Biochemist: A binder has to displace water from a surface that mixes charged, polar and oily groups, and make up for the hydrogen bonds it breaks. Here that surface belongs to a phenylpyruvate tautomerase MIF-related protein from an unclassified Campylobacter.

The target sequence is: MPYIDAKFSAKFDEKTRANLAGALCNAVSEAFGKKSESIMSAVECDKALFIAQNALDSGAYIAISLLGTSVEKSKCEVCVRLVSEALRGFGINPDEVYVTFHLIPLWGRGEKML

The starting 68-residue minibinder is: SEEEEFERDVKRIAREIVAAAKKAGKVNPQEQSRELYQRLSDKYPDVLFAGAAKRGAQISEAVEEELQ

Structure prediction before any mutation:
Amino acid sequence: MPYIDAKFSAKFDEKTRANLAGALCNAVSEAFGKKSESIMSAVECDKALFIAQNALDSGAYIAISLLGTSVEKSKCEVCVRLVSEALRGFGINPDEVYVTFHLIPLWGRGEKML
Amino acid sequence: SEEEEFERDVKRIAREIVAAAKKAGKVNPQEQSRELYQRLSDKYPDVLFAGAAKRGAQISEAVEEELQ
Repeated sequence: MPYIDAKFSAKFDEKTRANLAGALCNAVSEAFGKKSESIMSAVECDKALFIAQNALDSGAYIAISLLGTSVEKSKCEVCVRLVSEALRGFGINPDEVYVTFHLIPLWGRGEKML
Repeated sequence: SEEEEFERDVKRIAREIVAAAKKAGKVNPQEQSRELYQRLSDKYPDVLFAGAAKRGAQISEAVEEELQ
């Protein structure tokens, strides 16, 4: 049940936001062996992102929530690589992309706990 | 195969996009990559979805090659 919370500094239209959601979904699915149908993503654009005092023209912050209490660091490393390569197709500079992984032990879906 | 068609279209459409950008004085590799991705997603959504990292790299590289 991964959740992907993605913030991009660039302006992207509705179709590009959908393509970004698909690309991130594929990267997370491959890295962690999760079904694409179980992955939710939020894609926000036109965000004021900075590293130090420098505004990012085509940067991203991507927070990935994973069900559980532990995760193999090697899978996170794969995920970072797959995300970076996918985002190159959108003109996003890998040096301006931060990815974080958040382990969430309590997860509800609909009316049930997982 | 659909992948072979995709790869041929990547090169062909990259040339069209870069040529149009040069003629208009609007070369920006990031924007050309986004336009290429968008056009390919119209015809090859499953190829892009199934191989996002590989295809993202191919798209970026195709634009860069045409700009050299």

Structural biologist: Every structure and outcome here is a computed prediction, untested by experiment.

Biochemist: Does changing the binder's Tyr37 to Phe and Ala53 to Gly make the association less stable?

Structural biologist: Yes, it is predicted to be far less stable. Tyr37, in binder helix 2, rests against the target's Asn19, Gly89 and Phe90, while Ala53, in helix 4, meets target Leu82. The variant has no reliable placement. Either the lost hydroxyl or the lost methyl could matter, and glycine may also loosen the helix.

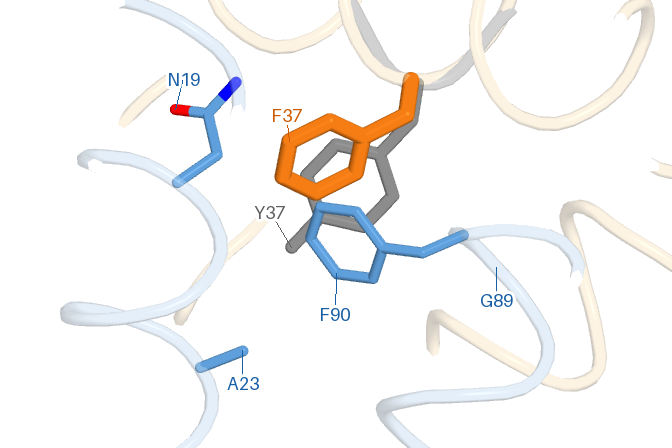
Tyr37 to Phe, overlaid on the earlier pose, with the old side chain gray, the new one orange, and target Asn19, Ala23, Gly89 and Phe90 blue. Dashes in these pictures mark polar contacts in a single prediction; the text follows the consensus of the predictions, so the two can differ.

Biochemist: Back on the starting design, do Asp42 to Tyr and Glu61 to Phe hurt binding?

Structural biologist: Yes, they hurt predicted binding badly. Asp42 in helix 2 forms a salt bridge with target Lys15, as Glu61 in helix 4 does with target Arg88. Neutral aromatic rings cannot replace those charge pairs, which may be why no convincing complex emerges.

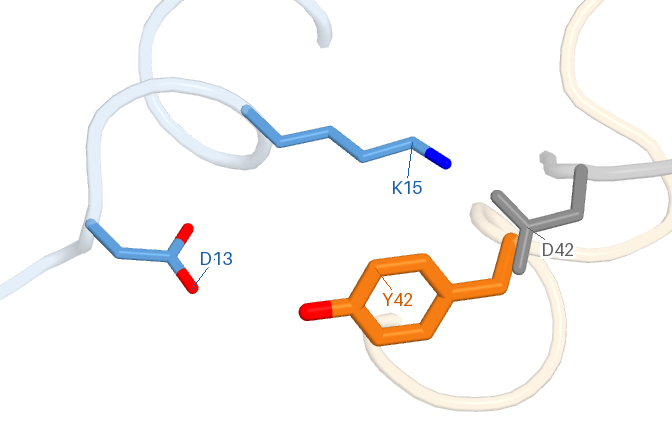
Asp42 to Tyr, with target Asp13 and Lys15.

Biochemist: Would Glu61 to Tyr alone be a step backward?

Structural biologist: No, the prediction is more like standing still, and Glu61 stays. Tyrosine gives up the bridge to target Arg88 and finds no lasting partner, while binder Arg34 gains a hydrogen bond to the backbone of target Gly91. That bridge seems dispensable, which casts suspicion on Asp42 to Tyr in the previous pair without proving it responsible.

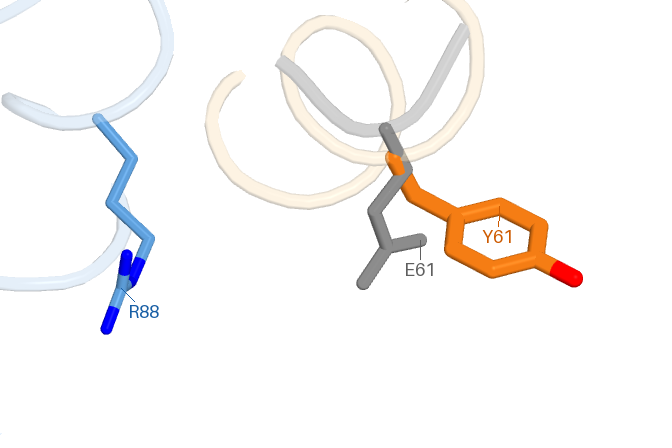
Glu61 to Tyr, with target Arg88.

Biochemist: Do Phe49 to Arg and Gly51 to Met reduce affinity?

Structural biologist: Yes, computed affinity drops sharply. Phe49 in helix 3 lies against target Gly22 and Cys25, and its backbone hydrogen-bonds to target Asn26, which the binder's loop residue Gly51 only grazes. The variant's position is uncertain. Burying a charge at 49 could be costly, as could losing a flexible glycine from the loop.

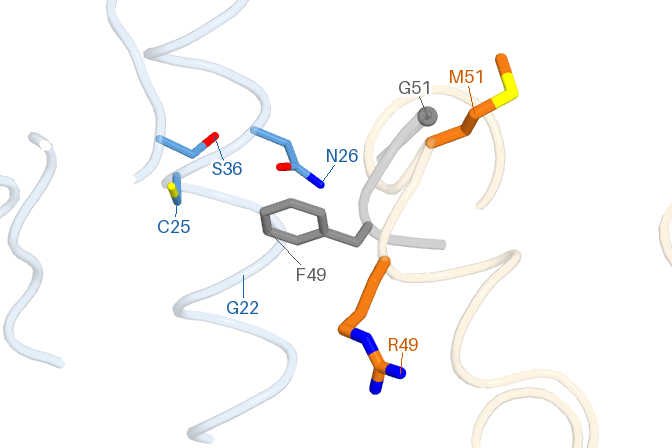
Phe49 to Arg and Gly51 to Met, with target Gly22, Cys25, Asn26 and Ser36.

Biochemist: With Phe49 to Ile, would you call the binder stronger or weaker?

Structural biologist: Stronger, as modelled, so this becomes the working design. Ile49 keeps the contact with target Gly22 and the backbone bond to Asn26, but gives up Cys25. A compact hydrophobic group may fit this target helix more comfortably, though the contacts alone don't explain the gain.

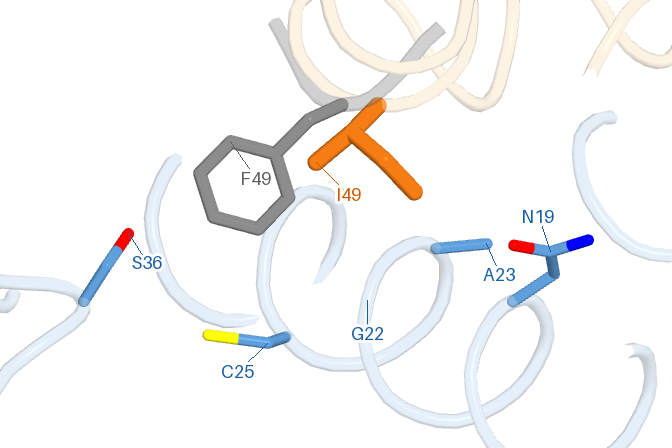
Phe49 to Ile, with target Asn19, Gly22, Ala23, Cys25 and Ser36.

Biochemist: Is Ile49 to Gly a gain-of-affinity mutation?

Structural biologist: No, predicted affinity falls steeply, with no clear binding arrangement. Glycine could still offer a backbone bond to target Asn26, but it has no side chain to cover Gly22 and may destabilize binder helix 3.

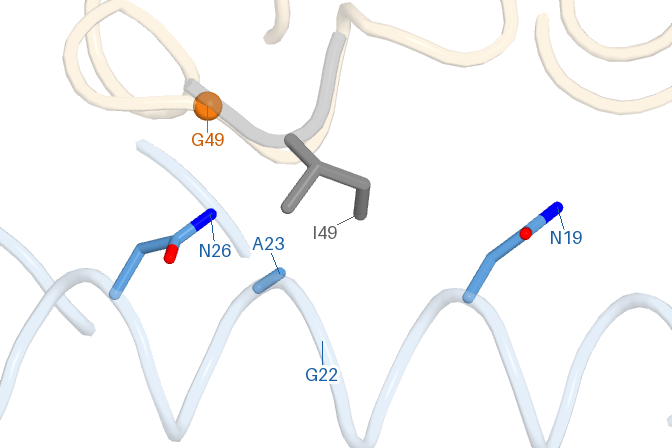
Ile49 to Gly, with target Asn19, Gly22, Ala23 and Asn26.

Biochemist: Do Arg34 to Leu and Ala53 to Ser make the association less stable?

Structural biologist: Yes, the modelled association is less stable. Arg34 in helix 2 leans on target Phe12 and Phe90 and hydrogen-bonds to Ser58 and the Phe90 backbone. Leucine keeps the packing but loses the bonds. Ser53 still touches target Leu82 and adds a hydrogen bond to its backbone. I suspect the lost arginine bonds, although burying serine's hydroxyl may also cost something.

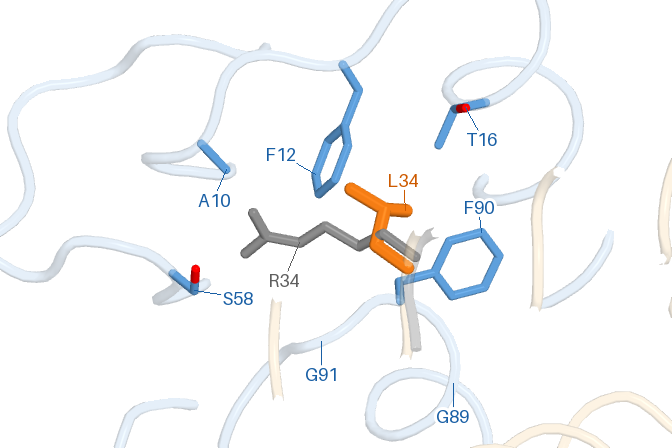
Arg34 to Leu, with target residues including Phe12, Ser58 and Phe90.

Biochemist: Does Ser41 to Gln hurt binding?

Structural biologist: Yes, it is expected to hurt greatly. Ser41 in helix 2 hydrogen-bonds to target Asn19 at the start and to Lys15 in the working design. Glutamine can make hydrogen bonds too, yet the variant finds no dependable fit, so its extra length may be the trouble.

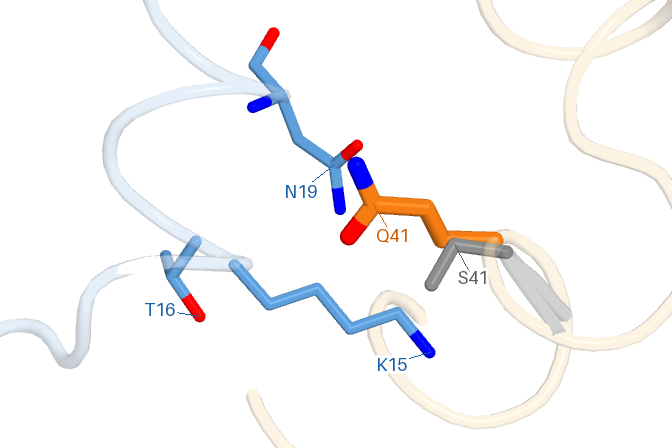
Ser41 to Gln, overlaid on the earlier pose, with target Lys15, Thr16 and Asn19.

Biochemist: Would Gly56 to Ser be a step backward?

Structural biologist: Yes, predicted binding becomes much worse, and the binder cannot be placed with confidence. Gly56 in helix 4 makes a backbone-to-backbone hydrogen bond with target Gly89. Such a close approach probably leaves no room for even a small side chain.

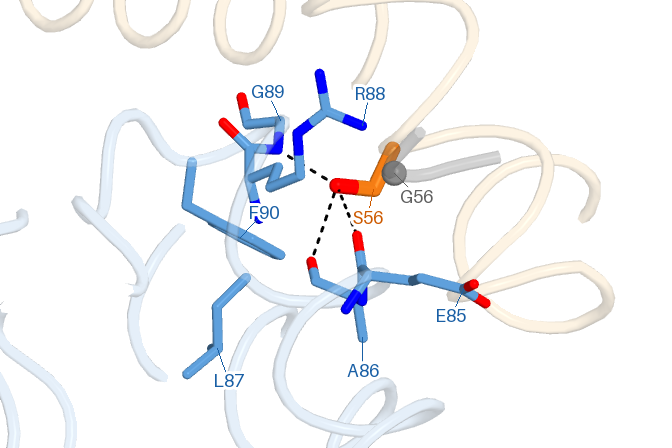
Gly56 to Ser, with the target stretch from Glu85 to Phe90.

Biochemist: Do Tyr37 to Asp and Ala57 to Val reduce affinity?

Structural biologist: Yes, the predicted loss is large, and the bound geometry is unresolved. Aspartate puts a short, charged group where a ring covers target Asn19, Gly89 and Phe90. Ala57 in helix 4 shares a backbone hydrogen bond with target Glu85, which branched valine might obstruct. Either could be responsible.

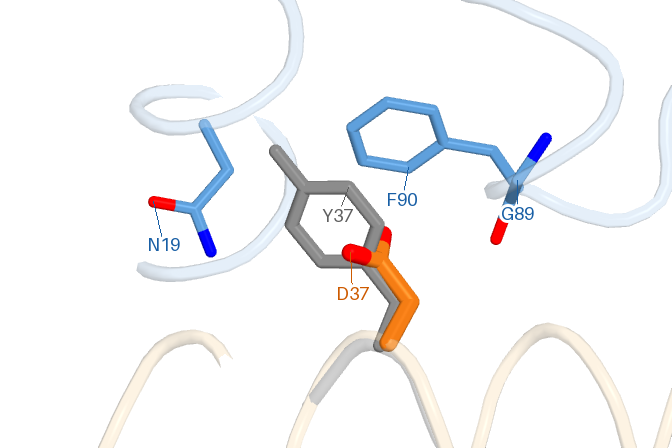
Tyr37 to Asp, overlaid on the earlier pose, with target Asn19, Gly89 and Phe90.

Biochemist: With Gln30 to Tyr and Arg34 to Glu, is the binder stronger or weaker?

Structural biologist: Far weaker by prediction, without a trustworthy pose. Gln30 in helix 2 touches target Gly91 and hydrogen-bonds to its backbone, a role tyrosine may be too bulky for. Glutamate at 34 reverses the charge and cannot donate arginine's hydrogen bond to the target Phe90 backbone. The effects can't be separated.

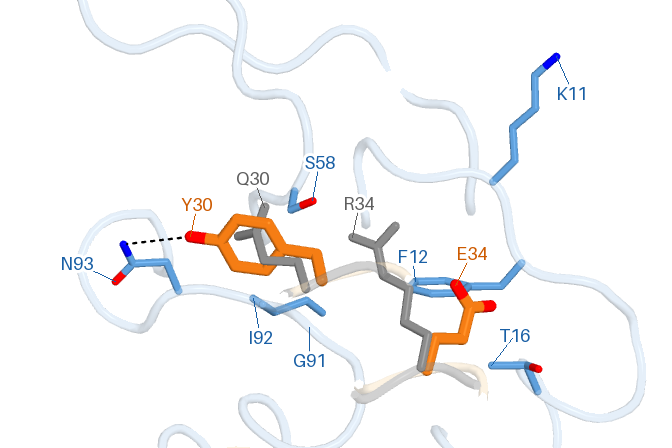
Gln30 to Tyr and Arg34 to Glu, with target residues including Phe12, Ser58, Gly91 and Asn93.

Biochemist: Do Gln30 to Asn and Ser60 to Ala bring a gain in affinity?

Structural biologist: Yes, predicted affinity improves, and both join Ile49 in the working design. Asn30 still touches target Gly91 but trades the bond to its backbone for hydrogen bonds to Ser58 and Asn93. Ala60 in helix 4 sits against target Arg88 as serine does, and alanine generally favors helices. Elsewhere, binder Arg34 now touches target Gly91 and bonds to its backbone, and binder Glu64 gains a salt bridge with Arg88. The richer polar network may explain the gain, but neither mutation can take sole credit.

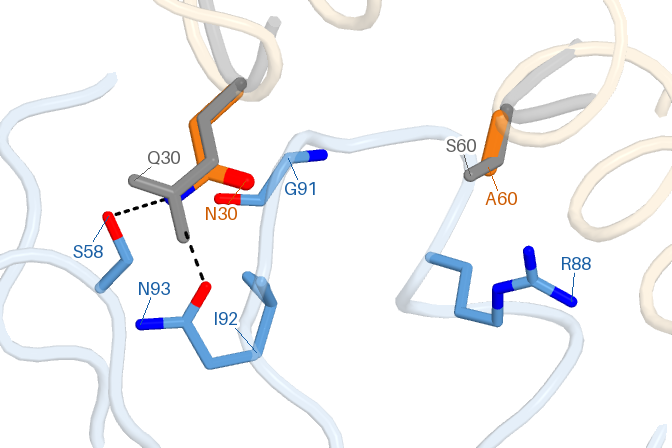
Gln30 to Asn and Ser60 to Ala, with target Ser58, Arg88, Gly91, Ile92 and Asn93.

Biochemist: Do Arg34 to Tyr and Gly56 to Tyr make the association less stable?

Structural biologist: Yes, far less stable in the prediction, with no well-defined complex. Tyrosine is unlikely to reproduce arginine's bonds to target Ser58, Phe90 and Gly91. At 56, facing target Gly89, a ring probably crowds a spot where even serine fares poorly.

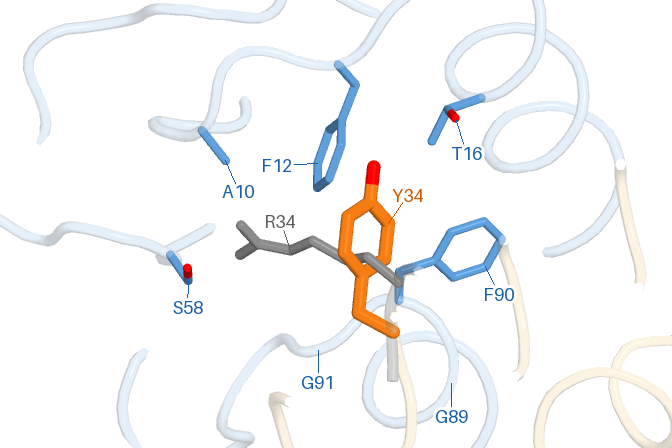
Arg34 to Tyr, with target residues including Phe12, Ser58, Phe90 and Gly91.

Biochemist: Do Ile49 to Asn and Ile59 to Gln hurt binding?

Structural biologist: Yes, modelled binding suffers severely, and the binder's location becomes doubtful. Ile49 covers target Gly22, and Ile59 in helix 4 covers target Gly89. Amides are costlier to strip of water, so they plausibly suit these contacts less well, though either mutation might dominate.

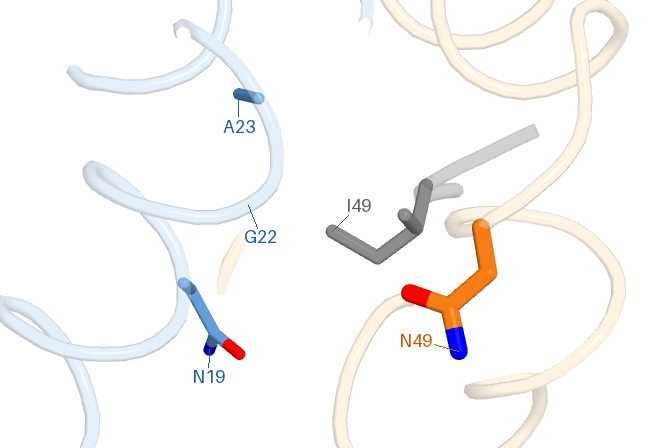
Ile49 to Asn, overlaid on the earlier pose, with target Asn19, Gly22 and Ala23.

Biochemist: Would Ala50 to Leu and Gly56 to Glu be a step backward?

Structural biologist: Yes, a big one for predicted binding, leaving no credible pose. Both original residues hydrogen-bond through their backbones, Ala50 in helix 3 to target Asn26 and Gly56 to target Gly89. Crowding at 56 would fit the serine and tyrosine variants, while leucine's own effect is unknown.

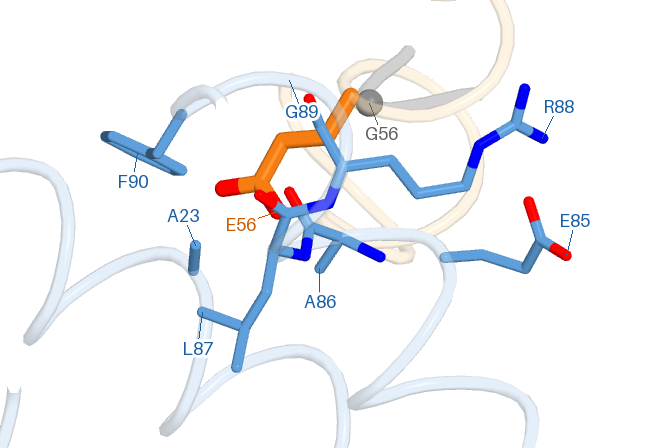
Gly56 to Glu, overlaid on the earlier pose, with target Ala23 and Glu85 through Phe90.

Biochemist: Do Tyr37 to Arg and Ala52 to Ser reduce affinity?

Structural biologist: Yes, computed affinity is much lower. Arg37 still reaches target Phe90 but loses Asn19 and Gly89. Ala52 in helix 4 nestles against target Ala23 and Asn26, bonding to the latter through its backbone; serine keeps the Ala23 contact and hydrogen-bonds to Asn26. Elsewhere, binder Asp42 loses its bridge to target Lys15, Ile49 leaves Gly22, and Ala50 loses its bond to Asn26. Such scattered losses suggest that the pair shifts the whole binder.

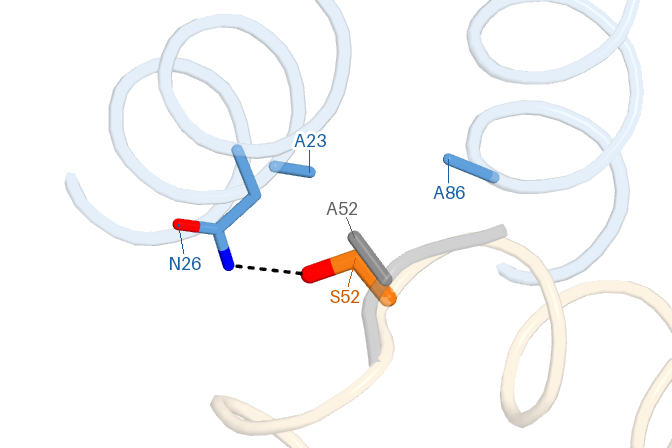
Ala52 to Ser, with target Ala23, Asn26 and Ala86.

Biochemist: Which design comes out best overall?

Structural biologist: The one carrying Phe49 to Ile, Gln30 to Asn and Ser60 to Ala. It is predicted to bind far better than the start, with a confidently modelled interface.

Its sequence is: SEEEEFERDVKRIAREIVAAAKKAGKVNPNEQSRELYQRLSDKYPDVLIAGAAKRGAQIAEAVEEELQ

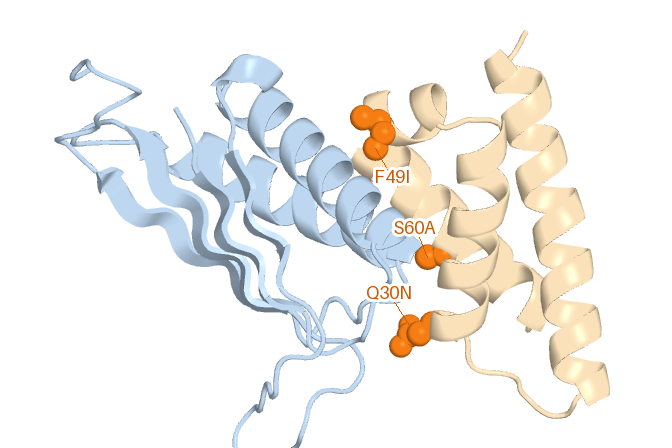
The final complex, with the target pale blue, the binder pale orange and the side chains that differ from the start as orange spheres.

Biochemist: So what does this target want from a binder?

Structural biologist: The predictions favor a close fit around target Gly89 and Phe90. Binder helix 2 supplies Arg34, which combines packing with hydrogen bonding, and the broad ring of Tyr37. Helix 4 approaches backbone first through Gly56 and Ala57, flanked by nonpolar Ala53, Ile59 and Ala60. Compact, hydrophobic Ile49 covers target Gly22, while the binder backbone at 49, 50 and 52 holds target Asn26. Around these, the favored design has a short amide at 30, a small serine at 41, and acids facing target Lys15 and Arg88, although Glu61 appears replaceable.

The clearest things to avoid are adding a side chain at 56, lengthening the one at 41 and removing the one at 49. Replacing Arg34, Tyr37 or Asp42, or making 49 or 59 polar, also looks unfavorable, but those predictions rest on paired mutations.